# A nanobody against dephospho-CoA kinase

A glutamate projects from a helix of dephospho-CoA kinase from Aquificaceae, placing a negative charge among the aromatic side chains of a nanobody binder. A nearby target loop and a phenylalanine on another helix also form part of the site. All structures and binding outcomes here are computed predictions, not assay results.

Target: MQYDWKKYEDKLKALREFLEKADALSPEVEAKLYLPGEEGAEKDAKVPYILLCYYTKENVCHKRKIELFEYYLQEDLKDLISKITSMAEEFAMEIEHSEYGGG

Starting nanobody: QVQLQESGGGLVQAGGSLRLSCAASGNTSGIYYMGWYRQAPGKEREFVAAIVLEDITSYADSVKGRFTISRDNAKNTVYLQMNSLKPEDTAVYYCASSRRGYWGQGTQVTVSS

Backbone model:
Amino acid sequence: MQYDWKKYEDKLKALREFLEKADALSPEVEAKLYLPGEEGAEKDAKVPYILLCYYTKENVCHKRKIELFEYYLQEDLKDLISKITSMAEEFAMEIEHSEYGGG
Amino acid sequence: QVQLQESGGGLVQAGGSLRLSCAASGNTSGIYYMGWYRQAPGKEREFVAAIVLEDITSYADSVKGRFTISRDNAKNTVYLQMNSLKPEDTAVYYCASSRRGYWGQGTQVTVSS
């Protein structure tokens, strides 16, 4: 759902700085923020999103996109980062469990 | 180049407590994620808890309310306080940083019934 994401520009800048400084959100998951219209962003992206990459041993990336709906950007930055970190850990476990023992 | 070393594991009765430590050494600048994982024999490794920056924490559902992760940046050390331990918590506990290849050697936790 579209909204005026540019009103959250300071928070998005802080989030990007955190993600770049942290390097990764788990031992195998890296996260990158993309803004609509930015180089490397999906061409028809309408809201900011975080691309999670789970790297396998051969450096192949399994991807998951987290669209930043407005309610994410209305949260305190620390709460947002905690939520994103939890999503990254859940993603990592889903990949690892499906590879080694799902079902 | 970072080395992670776990300590504090051992044998404990169900309902007891242990405190694990993970000391980081080497080039620790720029490492803001530290996490605990565990693996029991014949089972998949699972996430336990993580701390990002100084105080942003995340926990697996199975340990919420029983385990607490904390960080002492002056000592480059992360702690896992484990209370109300259950036999199901028996595993080798590993600490890990955000960068691949930075895992500790593990510390054994055994909870007897």

Residues are numbered sequentially along each chain, not by an antibody scheme. The glutamate is the target's Glu89, hydrogen-bonded to the binder's Tyr33 and Tyr37. The binder's CDR1 and CDR3 loops meet the target loop from Lys21 to Glu28, while CDR2 covers target Phe18 and the helical stretch from Lys78 to Ser86. Each trial swaps binder residues in the working design, the best so far, and is judged against it.

## CDR1 and the target loop

Trial 1 combines Y32H in CDR1 with S98G in CDR3. The binder's Tyr32 rests on target Lys21 and Ala22, while its Ser98 grazes target Asp23 and Pro27. Predicted affinity increases, and both swaps enter the working design. The histidine keeps only the Lys21 contact, and the glycine brushes target Ser26 and Pro27. These contacts do not explain the gain, and neither swap can be credited alone.

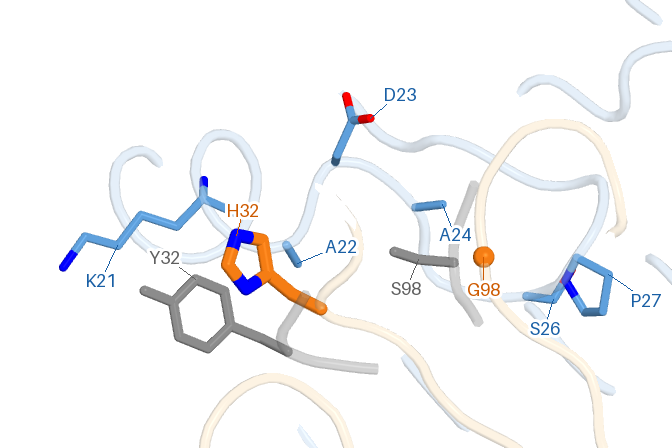
Y32H and S98G near target Lys21, Ala22 and Pro27, with old side chains gray, new ones orange and target residues blue. Only one of the repeated predictions is pictured each time, with dashes for its possible hydrogen bonds; only those that persist from model to model count as bonds in the text.

Trial 2 makes Y33R in CDR1, where the tyrosine lies along target Leu25, Ser26 and Pro27 while bonding to Glu89. Computed binding goes down. Arginine forms a salt bridge with Glu89, hydrogen-bonds to the Leu25 backbone and stays against Leu25 and Ser26, but loses Pro27. Aromatic rings stack well on proline, and the new charge pair probably does not repay that loss.

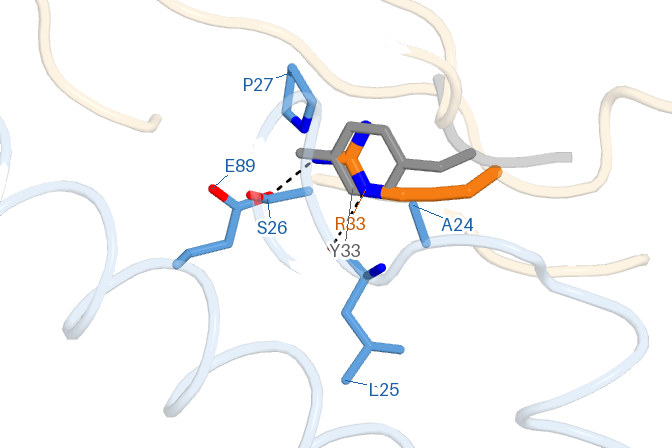
Y33R beside target Leu25, Ser26, Pro27 and Glu89.

## CDR2 and the helices

In trial 3, S58K replaces a CDR2 serine that hydrogen-bonds to target Ser86. The swap is strongly disfavored by the calculation. No reliable bound structure emerges, so it is only an inference that lysine is too long for a position this close to the helix.

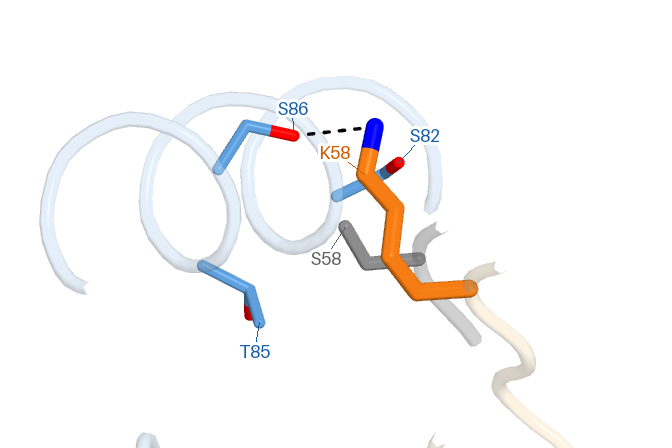
S58K facing target Ser82, Thr85 and Ser86.

Trial 4, L53Q, changes a CDR2 leucine that leans on target Phe18. The variant ranks worse. Glutamine still reaches the ring, but its polar amide is likely a poorer partner for that nonpolar surface.

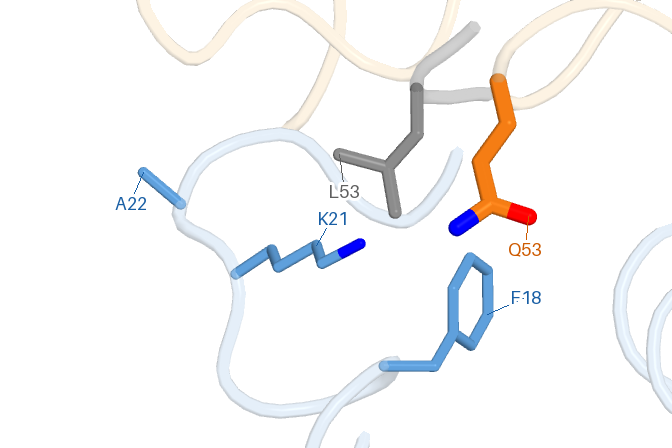
L53Q near target Phe18, Lys21 and Ala22.

## Between the loop and Glu89

Trial 5 pairs Y33H with G98L. The tyrosine spans the target loop and Glu89, while the glycine only skims target Ser26 and Pro27. Predicted affinity decreases sharply, and the binder cannot be placed with confidence. Histidine may be too short to span the gap, or leucine may crowd the loop.

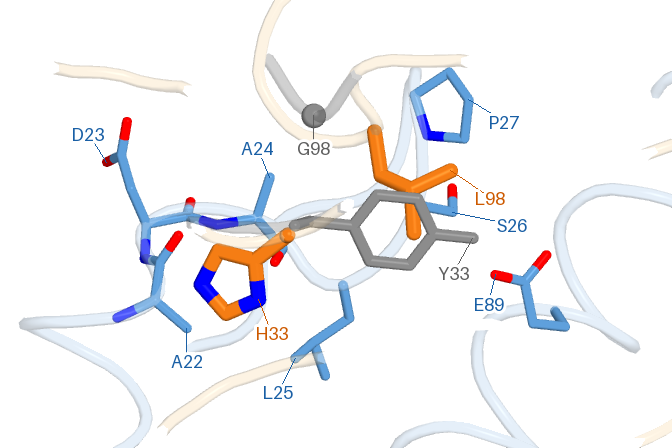
Y33H and G98L laid onto the earlier design's pose, near target Ser26, Pro27 and Glu89.

Trial 6 swaps the same tyrosine, the partner of target Leu25 to Pro27 and Glu89, through Y33E alone. Computed binding goes far down, with no dependable pose. A plausible reason is that glutamate both removes the ring and sets a negative charge beside that of Glu89.

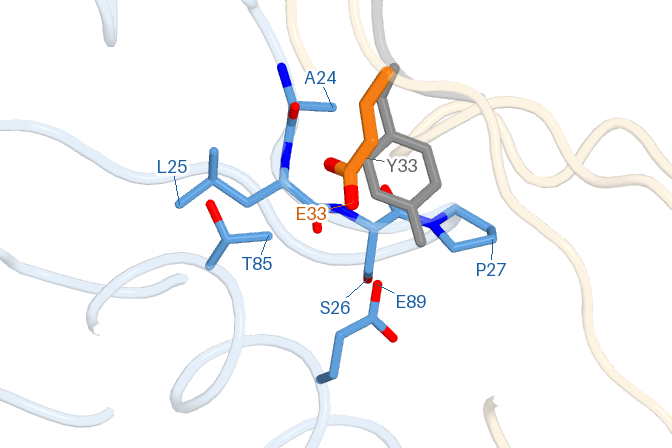
Y33E laid onto the earlier design's pose, near target Leu25, Pro27 and Glu89.

## The helix face around Ser82

Trial 7 brings together H32Y, M34L and S58V. The histidine touches target Lys21, the CDR1 methionine has no lasting target contact, and the serine bonds to target Ser86. The combination is favored by the calculation and becomes the working design. The restored tyrosine regains target Ala22, leucine stays off the interface, and valine fits against target Ser82, Thr85 and Ser86. Even polar residues offer carbon surfaces, so compact packing may substitute for a hydrogen bond, though valine's share of the gain is not isolated.

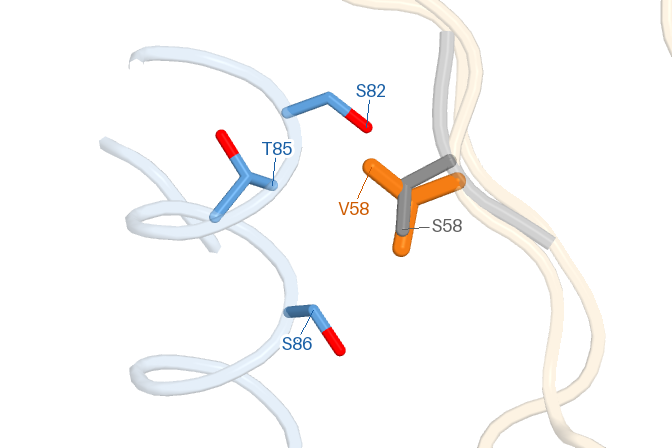
S58V against target Ser82, Thr85 and Ser86.

Trial 8 shortens isoleucines with I31V and I56V. The first, in CDR1, makes no stable target contact, while the second, in CDR2, meets target Phe18, Lys78, Ile81 and Ser82. Predicted affinity is about unchanged, and neither swap is kept. The binder's Val31 stays off the target and its Val56 loses Lys78. Its Arg45 and Phe47 also let go of target His97 and Met93, respectively, suggesting that these contacts count for little here.

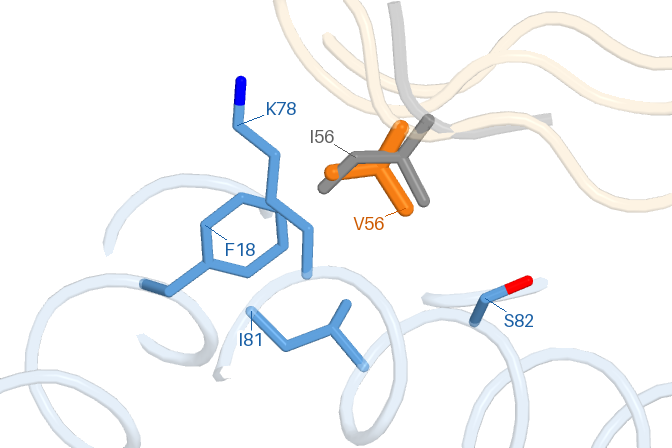
I56V among target Phe18, Lys78, Ile81 and Ser82.

## The loop from Lys21 to Pro27

Trial 9 applies Y32H alone, replacing the tyrosine that covers target Lys21 and Ala22. The variant ranks about the same, so tyrosine stays. Histidine keeps Lys21 and trades Ala22 for a backbone hydrogen bond to target Asp23. Elsewhere the binder gains contacts with target Leu25, Thr85 and Glu89, but its Tyr33 leaves target Pro27. The gains and losses may cancel.

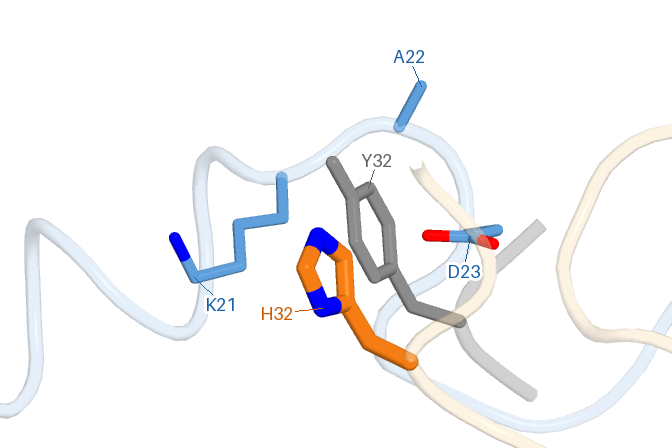
Y32H beside target Lys21, Ala22 and Asp23.

Trial 10 takes the same ring off Lys21 and Ala22 with Y32N. Computed binding holds roughly level, and the swap is not carried forward. Asparagine only brushes those target residues, which suggests that the tyrosine's packing contributes little.

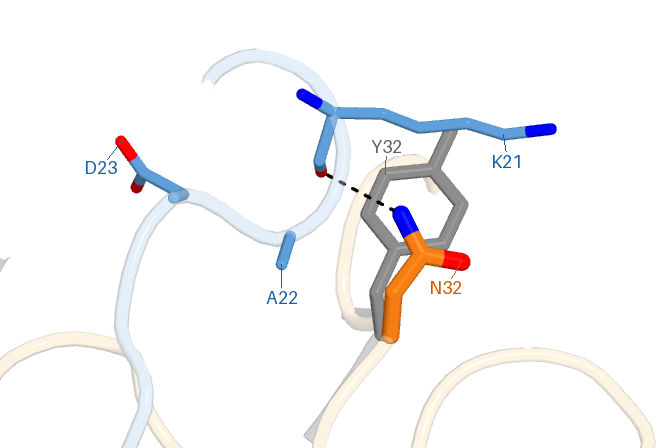
Y32N beside target Lys21, Ala22 and Asp23.

Trial 11 makes S97Y and R100H in CDR3. Both old residues lightly touch target Pro27, and the arginine also grazes target Tyr55. The pair ranks far worse. The new tyrosine finds no stable partner, histidine skims target Asp23 and Pro27, and the binder's Tyr32 loses target Ala22. Such small contact changes hardly explain so large a drop, though the added bulk might distort CDR3.

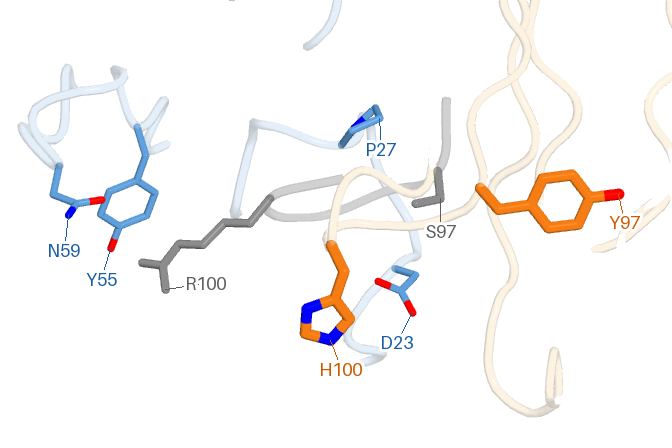
S97Y and R100H near target Asp23, Pro27, Tyr55 and Asn59.

## Phe18 and the neighboring helix

Trial 12 alters CDR2 with V52Y, L53V and T57S. The valine and leucine sit against target Phe18, and the threonine makes a backbone hydrogen bond to target Ser82. Predicted affinity decreases steeply, leaving no trustworthy pose. Enlarging one partner of Phe18 while shrinking the other may spoil the fit, but no single swap can be blamed.

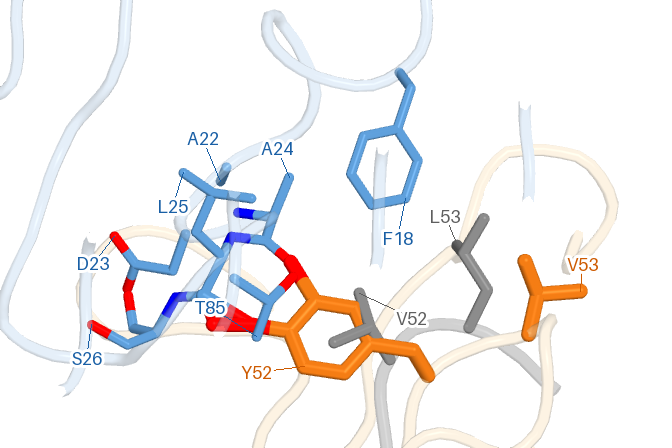
V52Y and L53V near target Phe18, Leu25 and Thr85.

Trial 13 combines Y33R, E54D and V58T. The tyrosine links the target loop to Glu89, the CDR2 glutamate has no regular target partner, and the valine contacts target Ser82, Thr85 and Ser86. The set is heavily disfavored by the calculation. Arginine again pairs with Glu89 and bonds to the Leu25 backbone while missing Pro27, and aspartate stays off the target. Threonine bonds to Ser82 and touches Ser86 but loses Thr85. Y33R is already unfavorable alone, so it probably explains part of the loss.

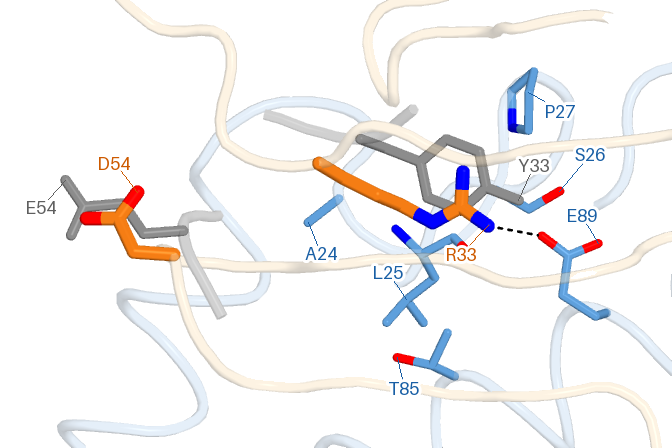
Y33R and E54D, with target Leu25, Pro27, Thr85 and Glu89.

## The flanks of CDR3 and CDR2

Trial 14, R99E, reverses a charge in CDR3. This arginine, paired with target Asp23 at the start, forms a salt bridge with target Glu30 in the working design. Computed binding goes down sharply, and the binder's placement becomes uncertain. Repulsion from the target's acidic Asp23, Glu28 and Glu30 is a likely cause.

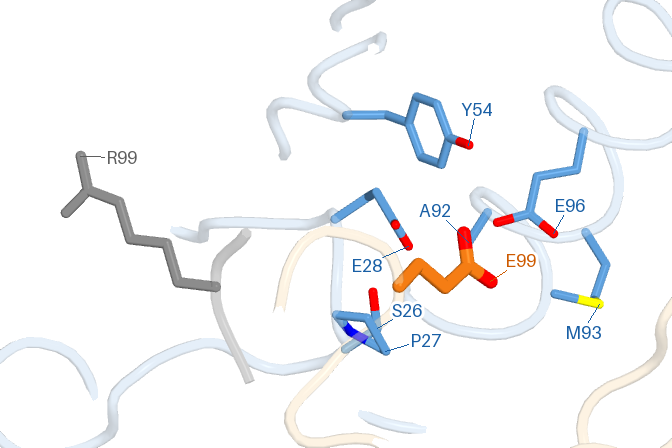
R99E laid onto the earlier design's pose, near target Ser26, Pro27 and Glu28.

Trial 15 makes E54D and T57E in CDR2, where the old glutamate lacks a steady contact and the threonine has its backbone bond to target Ser82. The variant ranks worse. Aspartate remains unengaged, and the new glutamate merely grazes Ser82. The lost bond may outweigh packing gained elsewhere on target Asp23, Thr85 and Glu89, although E54D could also contribute.

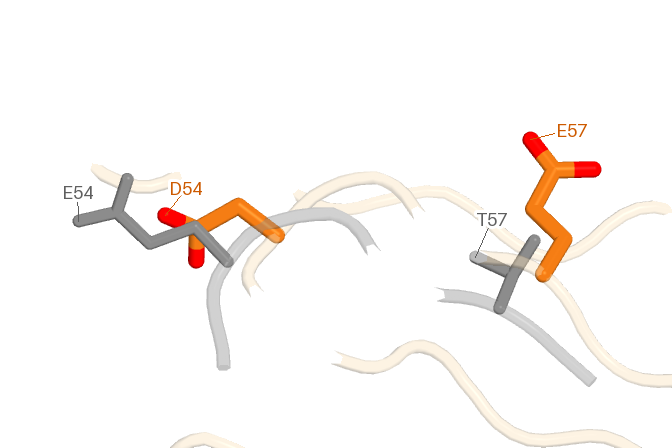
T57E and E54D, with no target residue close enough to be drawn.

Trial 16, R99G, removes the side chain that lies against target Glu30 and pairs with its charge. Predicted affinity increases, and glycine joins the working design. Its backbone hydrogen-bonds to the backbones of target Leu25, Ser26 and Glu28. The binder's Arg100 also gains contacts with target Asp23 and Tyr55, and its Val52 with target Thr85, while its Tyr32 loses target Ala22. Glycine can adopt backbone angles that other residues resist, which probably lets CDR3 settle against the target loop.

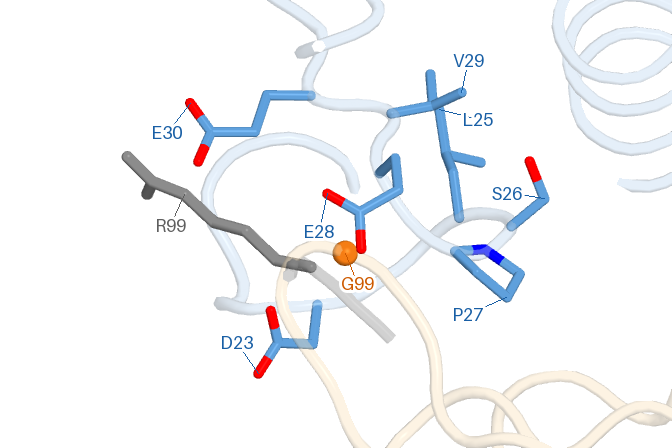
R99G along target Leu25, Ser26, Glu28 and Glu30.

## Across the target loop

Trial 17 combines Y32I, V52S and R100D. The tyrosine touches target Lys21, and the valine target Phe18 and Thr85. The arginine forms a salt bridge with target Glu30, hydrogen-bonds to target Asp23 and Asn59, and rests on target Tyr55. The variant ranks far worse and yields no credible pose. Lost nonpolar packing and an acid facing Glu30 are both possible causes.

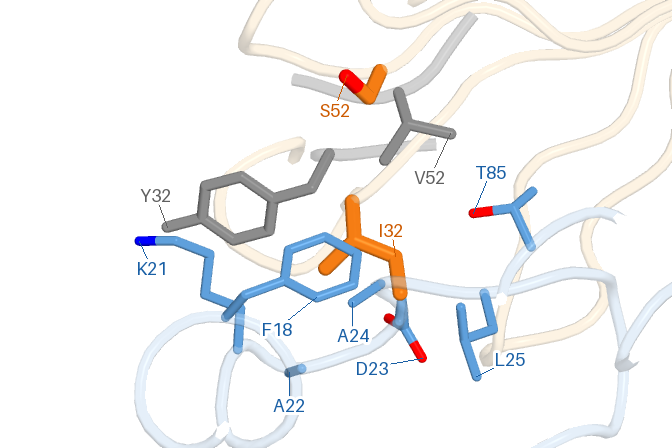
Y32I and V52S laid onto the earlier design's pose, near target Phe18, Lys21 and Thr85.

Trial 18 pairs Y33K with G98S. The tyrosine covers target Ala24 through Pro27 and bonds to Glu89, while the glycine lightly touches the same loop. The calculation strongly disfavors the pair. Lysine makes a salt bridge with Glu89, bonds to the Leu25 backbone and touches target Thr85, but gives up Ala24, Ser26 and Pro27. Serine makes only glancing contacts, and the binder's Tyr37 and Phe47 lose target Met93. As with arginine, charge seems a poor substitute for the ring, though serine may share the blame.

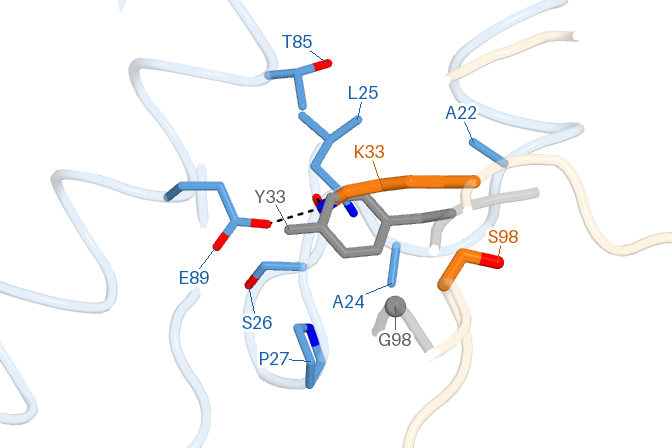
Y33K and G98S near target Leu25, Pro27, Thr85 and Glu89.

Trial 19 makes Y32H, with the tyrosine now touching only target Lys21. Computed binding goes up, and the swap is kept. Histidine lies against target Lys21 and Asp23, with both backbone and side-chain hydrogen bonding to Asp23, while the binder's Arg100 releases target Asp23 and Tyr55. The side-chain bond is absent in trial 9, where the same swap is neutral. The backgrounds differ only by R99G, which may let histidine approach Asp23 more favorably.

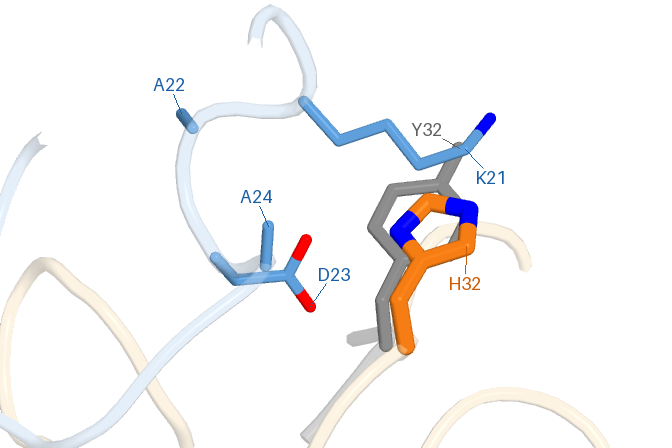
Y32H beside target Lys21, Ala22, Asp23 and Ala24.

## The whole interface

The design from trial 19 is the best overall. It carries Y32H, M34L, S58V, S98G and R99G, ranks far better than the start and has a confidently predicted interface.

Final nanobody: QVQLQESGGGLVQAGGSLRLSCAASGNTSGIHYLGWYRQAPGKEREFVAAIVLEDITVYADSVKGRFTISRDNAKNTVYLQMNSLKPEDTAVYYCASGGRGYWGQGTQVTVSS

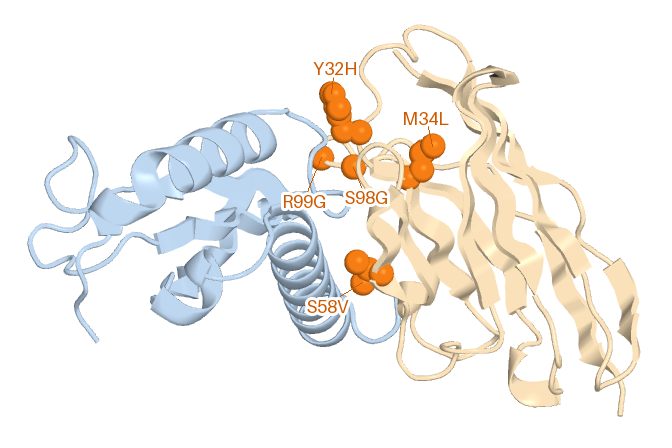
The whole final complex, with the target pale blue, the binder pale orange and side chains that differ from the start as orange spheres.

The predictions favor a tyrosine at binder position 33, where it covers the target loop and hydrogen-bonds to Glu89. Along that loop they favor glycine at 99 for backbone pairing and, with that glycine present, histidine at 32 facing target Asp23. In CDR2 they favor nonpolar side chains of modest size: Val52 and Leu53 on target Phe18, with Ile56 and Val58 on the helix around target Ser82. Support for the binder's Val52, Val58, Leu34 and Gly98 comes only from combined swaps.

Other binder residues support the modelled interface without being tested. Tyr37 and Phe47 meet target Glu89 and Met93, Trp103 rests on target Pro27, and Asp55 and Arg45 form salt bridges with target Lys78 and Glu96, respectively.

The predictions disfavor either charge at binder position 33, a polar glutamine at 53, a long lysine at 58 and an acid at 99. On this target they tend to reward close packing and backbone hydrogen bonds more than added salt bridges.